# Nanobody substitutions against a carrier domain

A phenylalanine flanked by aspartates sits in a loop of the target, a carrier domain-containing protein, among many acidic residues and a few leucines. All structures and binding effects described here come from computation, not experiment.

Target sequence: MSTLSNAANDPIRDYIVQEFLAGEDAEDLTDDFDLIESTVVNSLGLVRLISWISDTYGIPVDDIPLEPAAYRTLADIRDFVGRAAPAVA

Starting nanobody: QVQLVESGGGLVQAGGSLRLSCAASGRTFSKLLMGWFRQAPGKEREFVAAIRGRRGRTYYADSVKGRFTISRDNAKNTVYLQMNSLKPEDTAVYYCAAGLNIFLAGLSEEAYNYWGQGTQVTVSS

Computed backbone of the complex, before any changes:
């Protein structure tokens, strides 16, 4: 099942499941599922998601992409967060 | 974009059976929310059945539970509605619908992004 191993250490996935899904069938949420076209994350949801990412990972708002395409999939979100998050001192 | 083509409608005696098919084509469709709706003359279009998710979870309107079965063949990108024990009140145009948000149960029209043209089912008494 696609959901098993990622839940233990996957805050982005956990946030999406909790805030945008009814909690049902999270196993169908794959890393390449289109969150934008499906409208799982709509315009207002995107604002919430950006704010949460900024707060959670300490990424300055000026460094966060604002275009929906940057948030199309879990893979896309993890990729930009991995590049933009401040290094641990 | 998804294109939907229904088939299998027709005239049938009460108590009979029909199997509707809906072939989906277009871009990637491996996990769509698929549903059937129907509209009788002078009535609003109503939910009949839906199938969603990798496990093929199904949902049915109370009026058809036990008589209708929705299924799909993901390899053929096709969904089916087996209609048994048909009644005159099942007479309607049946529409196939597809939705991109597979996390919805699909009980209302708002869940669906693409619609077929419909196929007529007539059940004579």

Numbering is sequential along each chain and follows no antibody scheme. The starting nanobody, which has no reliable modelled pose on the target, is the first lead. Every substitution is in the binder and is made on the current lead.

## Round 1: Arg54→Glu/Arg55→His

Arg54→Glu/Arg55→His, in CDR2, leaves the ranking about the same. The pair removes positive charge, but neither design docks convincingly, so there are no contacts to compare. The lead is unchanged.

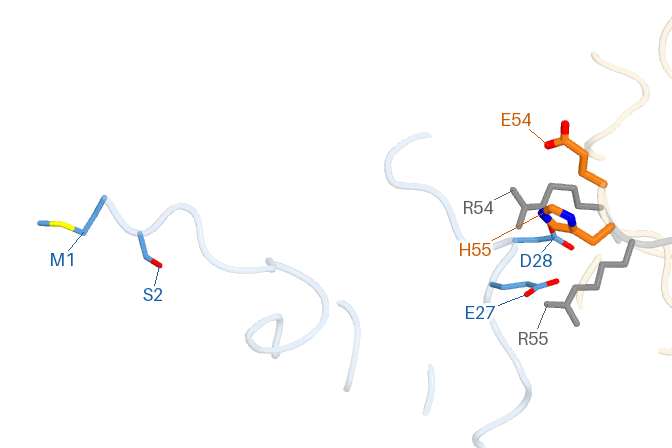
Arg54→Glu/Arg55→His near target Glu27 and Asp28, with old side chains gray, new ones orange and target residues blue. Here and below, any dashes link polar atoms that lie close in one sampled model; the text counts only contacts that most of the models share.

## Round 2: Gly53→Arg/Arg55→Thr/Arg57→Leu

With Gly53→Arg/Arg55→Thr/Arg57→Leu, the design ranks worse and is set aside. CDR2 loses two arginines and gains one in place of a flexible glycine. The pose remains uncertain, so the cause cannot be traced.

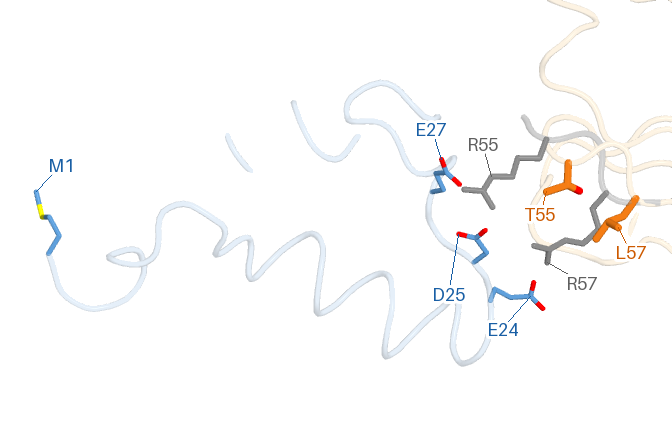
Arg55→Thr and Arg57→Leu with target Glu24, Asp25 and Glu27.

## Round 3: Arg55→Gln/Phe103→Tyr

Predicted binding is weaker after Arg55→Gln/Phe103→Tyr, and the pair is dropped. It removes a CDR2 charge and adds a hydroxyl to a CDR3 ring, with no dependable pose to show which matters.

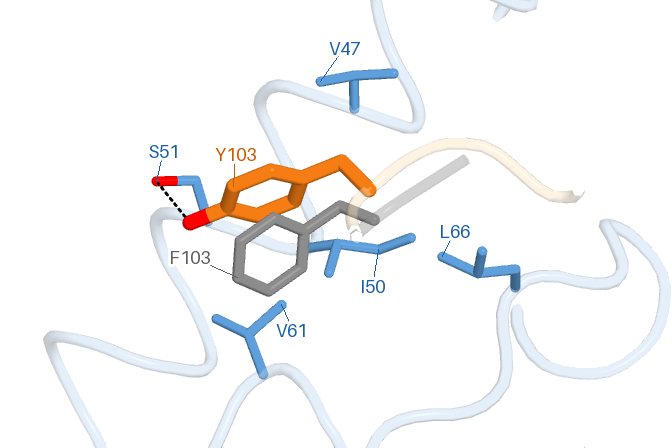
Phe103→Tyr with target Val47, Ile50 and Leu66, the old binder laid onto the new pose.

## Round 4: Arg52→Asp/Asn101→Leu/Phe103→Lys

Arg52→Asp/Asn101→Leu/Phe103→Lys makes the nanobody less likely to bind, by the model. A charge is reversed in CDR2, while CDR3 gains a leucine and trades a ring for a charge. No trustworthy contacts explain the result, and the starting design stays.

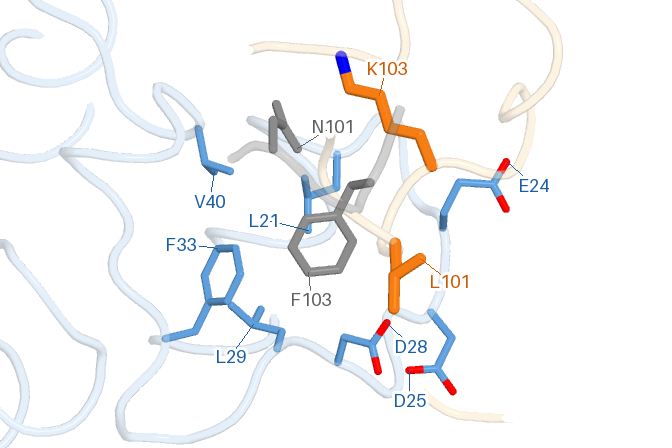
Asn101→Leu and Phe103→Lys with target Leu21, Asp28, Leu29 and Phe33.

## Round 5: Gly53→Tyr/Arg57→Phe

Gly53→Tyr/Arg57→Phe ranks worse and is not kept. Two aromatic rings enter CDR2 at the cost of a positive charge. That may suit an acidic target poorly, though the binder's placement is too uncertain to tell.

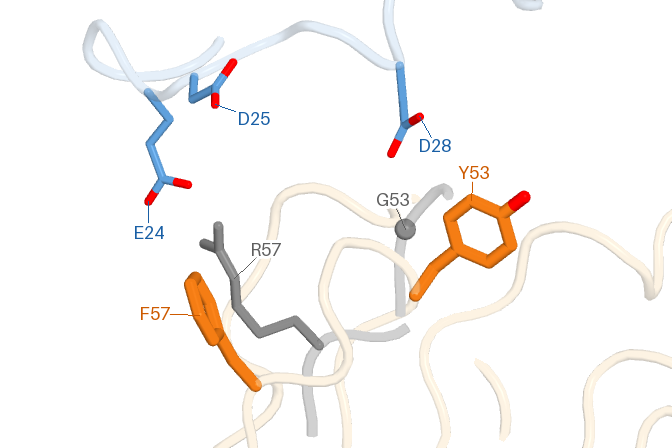
Gly53→Tyr/Arg57→Phe with target Glu24, Asp25 and Asp28.

## Round 6: Arg57→Lys

The modelled interaction gets stronger with Arg57→Lys, and this design becomes the current lead. The substitution keeps the CDR2 charge but replaces a broad guanidinium group with a compact amine. A defined pose now emerges, yet Lys57 makes no consistent contact with the target, so its benefit is unexplained.

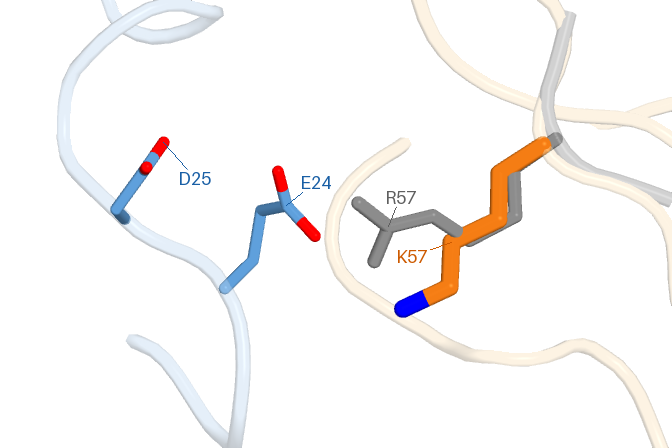
Arg57→Lys with target Glu24 and Asp25.

## Round 7: Phe103→His

Phe103→His is predicted to destabilize the complex greatly, and is rejected. In the current lead, this CDR3 phenylalanine rests against target Leu21, Asp28, Leu29 and Phe33, a largely hydrophobic patch. With histidine, the defined pose disappears. A smaller, more polar ring probably covers that patch poorly, and here no other substitution shares the responsibility.

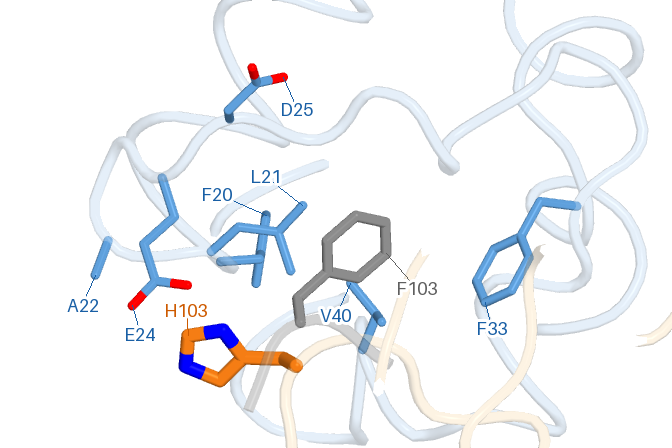
Phe103→His with target Leu21, Phe33 and Val40.

## Round 8: Arg52→Tyr/Leu100→Phe

Arg52→Tyr/Leu100→Phe ranks far worse, so the lead stands. Binder Arg52, in CDR2, forms a salt bridge with target Glu24, while Leu100, in CDR3, lies against the helical residues Glu37 and Ser38. The variant has no reliable pose. Tyrosine cannot supply the charge and phenylalanine may crowd the helix, but the two effects cannot be separated.

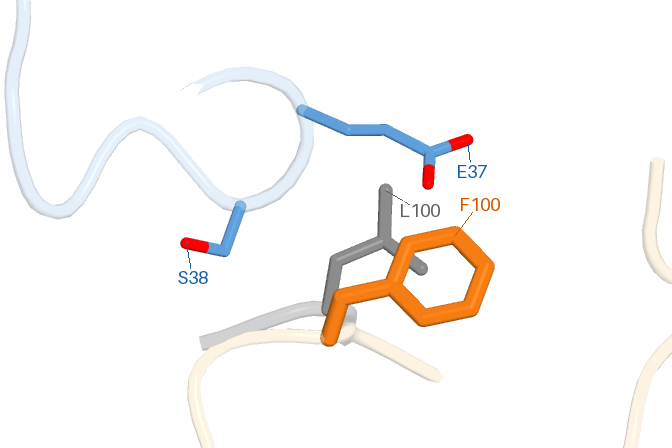
Leu100→Phe with target Glu37 and Ser38, the variant laid onto the earlier design's pose.

## Round 9: Arg54→Trp/Leu100→Arg/Phe103→Ile

Predicted binding is much weaker with Arg54→Trp/Leu100→Arg/Phe103→Ile, and none is retained. In the lead, binder Arg54 hydrogen-bonds to the backbone of target Glu27 and holds Asp28 through a salt bridge and a backbone hydrogen bond. Tryptophan removes that charge, while the other substitutions alter the side chains facing the helix and the hydrophobic patch. Any of them could account for the lost pose.

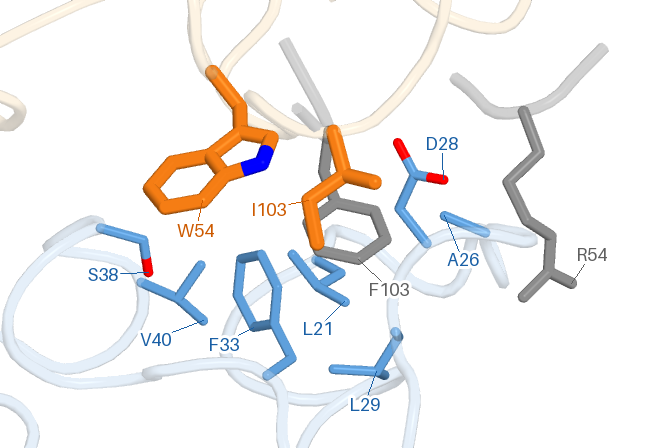
Arg54→Trp and Phe103→Ile with target Leu21, Asp28, Leu29 and Phe33.

## Round 10: Gly56→Glu/Ile102→Val

Gly56→Glu/Ile102→Val is predicted to stabilize the complex, and both carry forward. Position 56, in CDR2, has no lasting target contact before or after. In CDR3, valine touches target Asp28 and Phe33 just as isoleucine does, and neighbouring binder Asn101 gains a contact with target Ser38. The shorter side chain may let the loop settle closer, although neither substitution is tested alone.

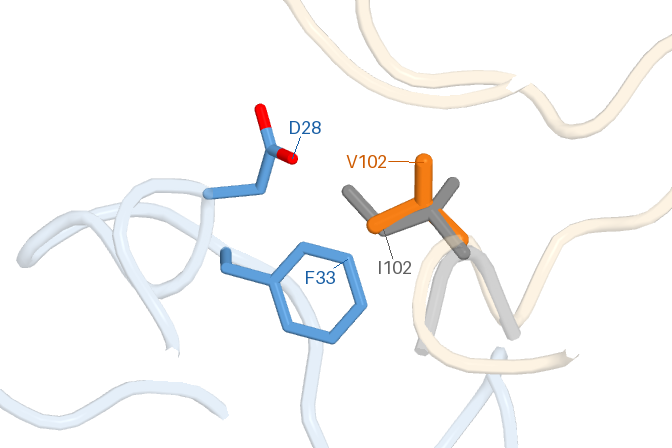
Ile102→Val with target Asp28 and Phe33.

## Round 11: Ala111→Gln

Ala111→Gln makes no real difference to the ranking, and alanine stays. Neither side chain at this CDR3 position engages the target steadily, which fits the indifference to a longer, polar residue.

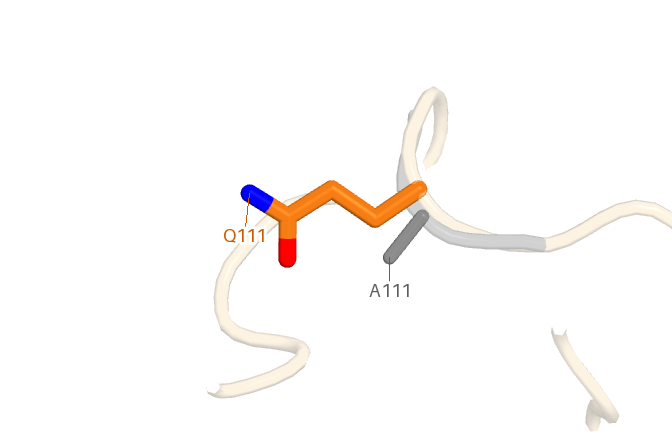
Ala111→Gln, with no target residue close enough to draw.

## Round 12: Arg54→Lys/Arg55→Lys/Tyr59→His

Arg54→Lys/Arg55→Lys/Tyr59→His, all in CDR2, gives stronger predicted binding and a new lead. Binder Arg54 by this stage has only its backbone hydrogen bond to target Asp28, which Lys54 preserves while also leaning on Glu27. Arg55 forms a salt bridge with target Glu27, whereas Lys55 bridges to both Asp25 and Glu27 and lies along the latter. Position 59 makes no regular contact either way.

The flexible lysines plausibly fit these closely spaced carboxylates better, but the gain belongs to the three substitutions together.

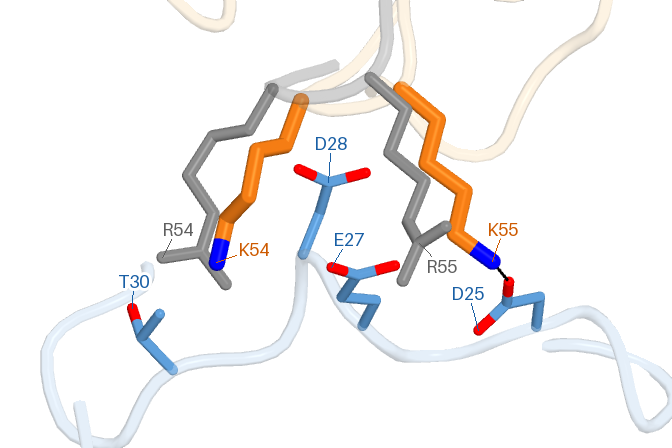
Arg54→Lys and Arg55→Lys with target Asp25, Glu27, Asp28 and Thr30.

## Round 13: Phe103→Val

Phe103→Val leaves the nanobody far less likely to bind, by the model, and is discarded. The lead's ring contacts target Leu21, Ala26, Asp28, Leu29 and Phe33, whereas the valine variant has no settled pose. Valine is hydrophobic but short, which suggests that the patch needs size and shape as well as nonpolar character.

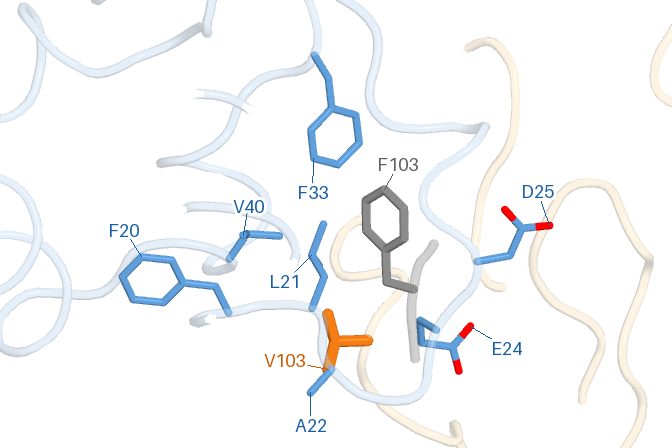
Phe103→Val with target Leu21, Phe33 and Val40.

## Round 14: Arg27→Tyr/Arg52→Tyr/Phe103→Leu

The modelled interaction gets much weaker with Arg27→Tyr/Arg52→Tyr/Phe103→Leu, and the lead is retained. Binder Arg27, in CDR1, forms a salt bridge with target Glu37, while Arg52 no longer has a steady partner. The variant gives up both charges and the ring on the hydrophobic patch, and no longer docks reliably. The individual costs are unknown.

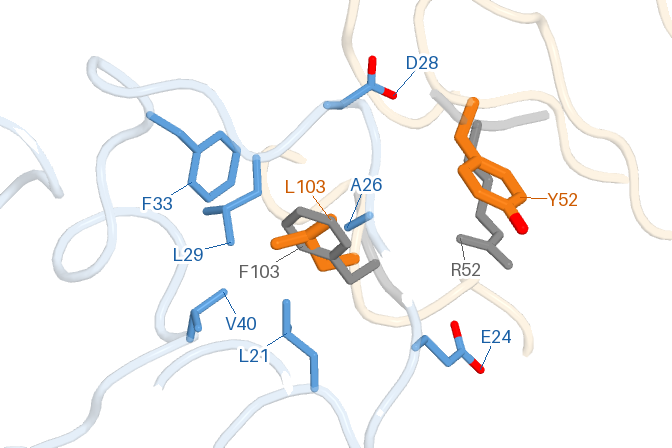
Arg52→Tyr and Phe103→Leu with target Leu21, Glu24, Leu29 and Phe33.

## Round 15: Asn101→Ala/Phe103→Leu

Asn101→Ala/Phe103→Leu ranks far worse and is not adopted. Alanine shortens the residue touching target Ser38, leucine replaces the flat ring against Leu21, Leu29 and Phe33, and the pose becomes uncertain. Earlier results at position 103 make leucine the likelier cause, though alanine may contribute.

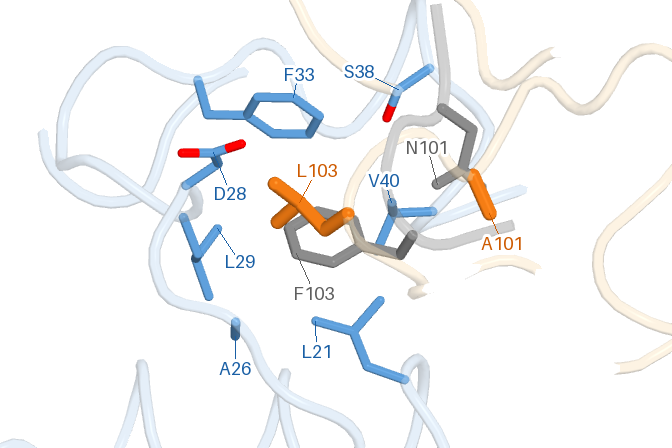
Asn101→Ala/Phe103→Leu with target Leu21, Leu29, Phe33 and Ser38.

## Round 16: Phe29→Val/Ala105→Pro

With Phe29→Val/Ala105→Pro, predicted binding is stronger, and both are kept. Neither position 29 in CDR1 nor position 105 in CDR3 holds a steady target contact before or after. Proline might stiffen the loop carrying Phe103, but the contacts do not explain the gain.

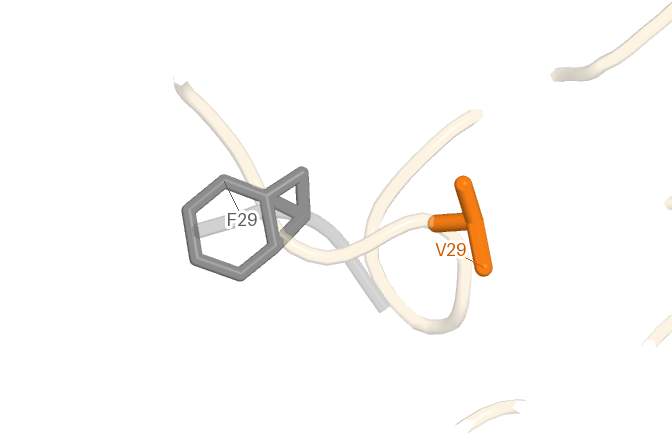
Phe29→Val, with no target residue near enough to show.

## The resulting design

The best design overall carries Phe29→Val/Arg54→Lys/Arg55→Lys/Gly56→Glu/Arg57→Lys/Tyr59→His/Ile102→Val/Ala105→Pro. It ranks far better than the start, and its interface is predicted with moderate confidence.

Final nanobody: QVQLVESGGGLVQAGGSLRLSCAASGRTVSKLLMGWFRQAPGKEREFVAAIRGKKEKTHYADSVKGRFTISRDNAKNTVYLQMNSLKPEDTAVYYCAAGLNVFLPGLSEEAYNYWGQGTQVTVSS

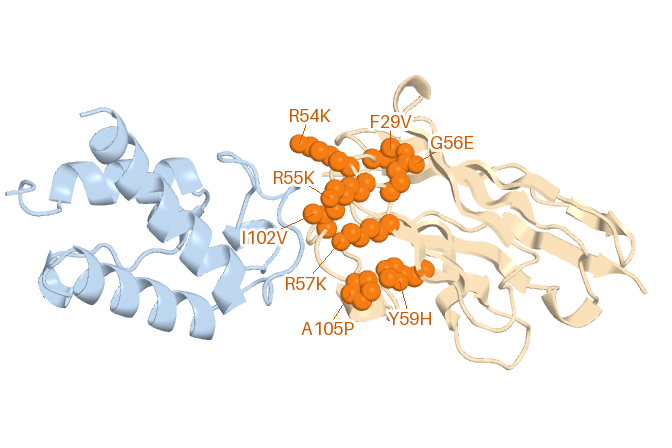
The whole final complex, with the target pale blue, the binder pale orange and side chains that differ from the start as orange spheres.

## What this target wants from a binder

The predictions favor a large, nonpolar ring at binder position 103, where phenylalanine finally contacts target Leu21, Asp28, Leu29, Phe33 and Val40. Beside it, they favor modest side chains: binder Leu100 against target Glu37 and Ser38, Asn101 against Ser38, and Val102 against Asp28.

Around this core, the modelled interface pairs positive side chains with the target's acids. Binder Lys55 meets Asp25 and Glu27, Lys57 now reaches Glu24, and Arg27 meets Glu37. Binder Lys54 rests on target Glu27 and keeps the backbone hydrogen bond to Asp28.

Above all, the predictions argue against replacing Phe103: histidine and valine each rank far worse alone, and every combination that alters it also loses ground. They also caution against aromatic residues in place of the binder's positive charges and against bulkier residues at position 100, although those are tested only alongside other substitutions.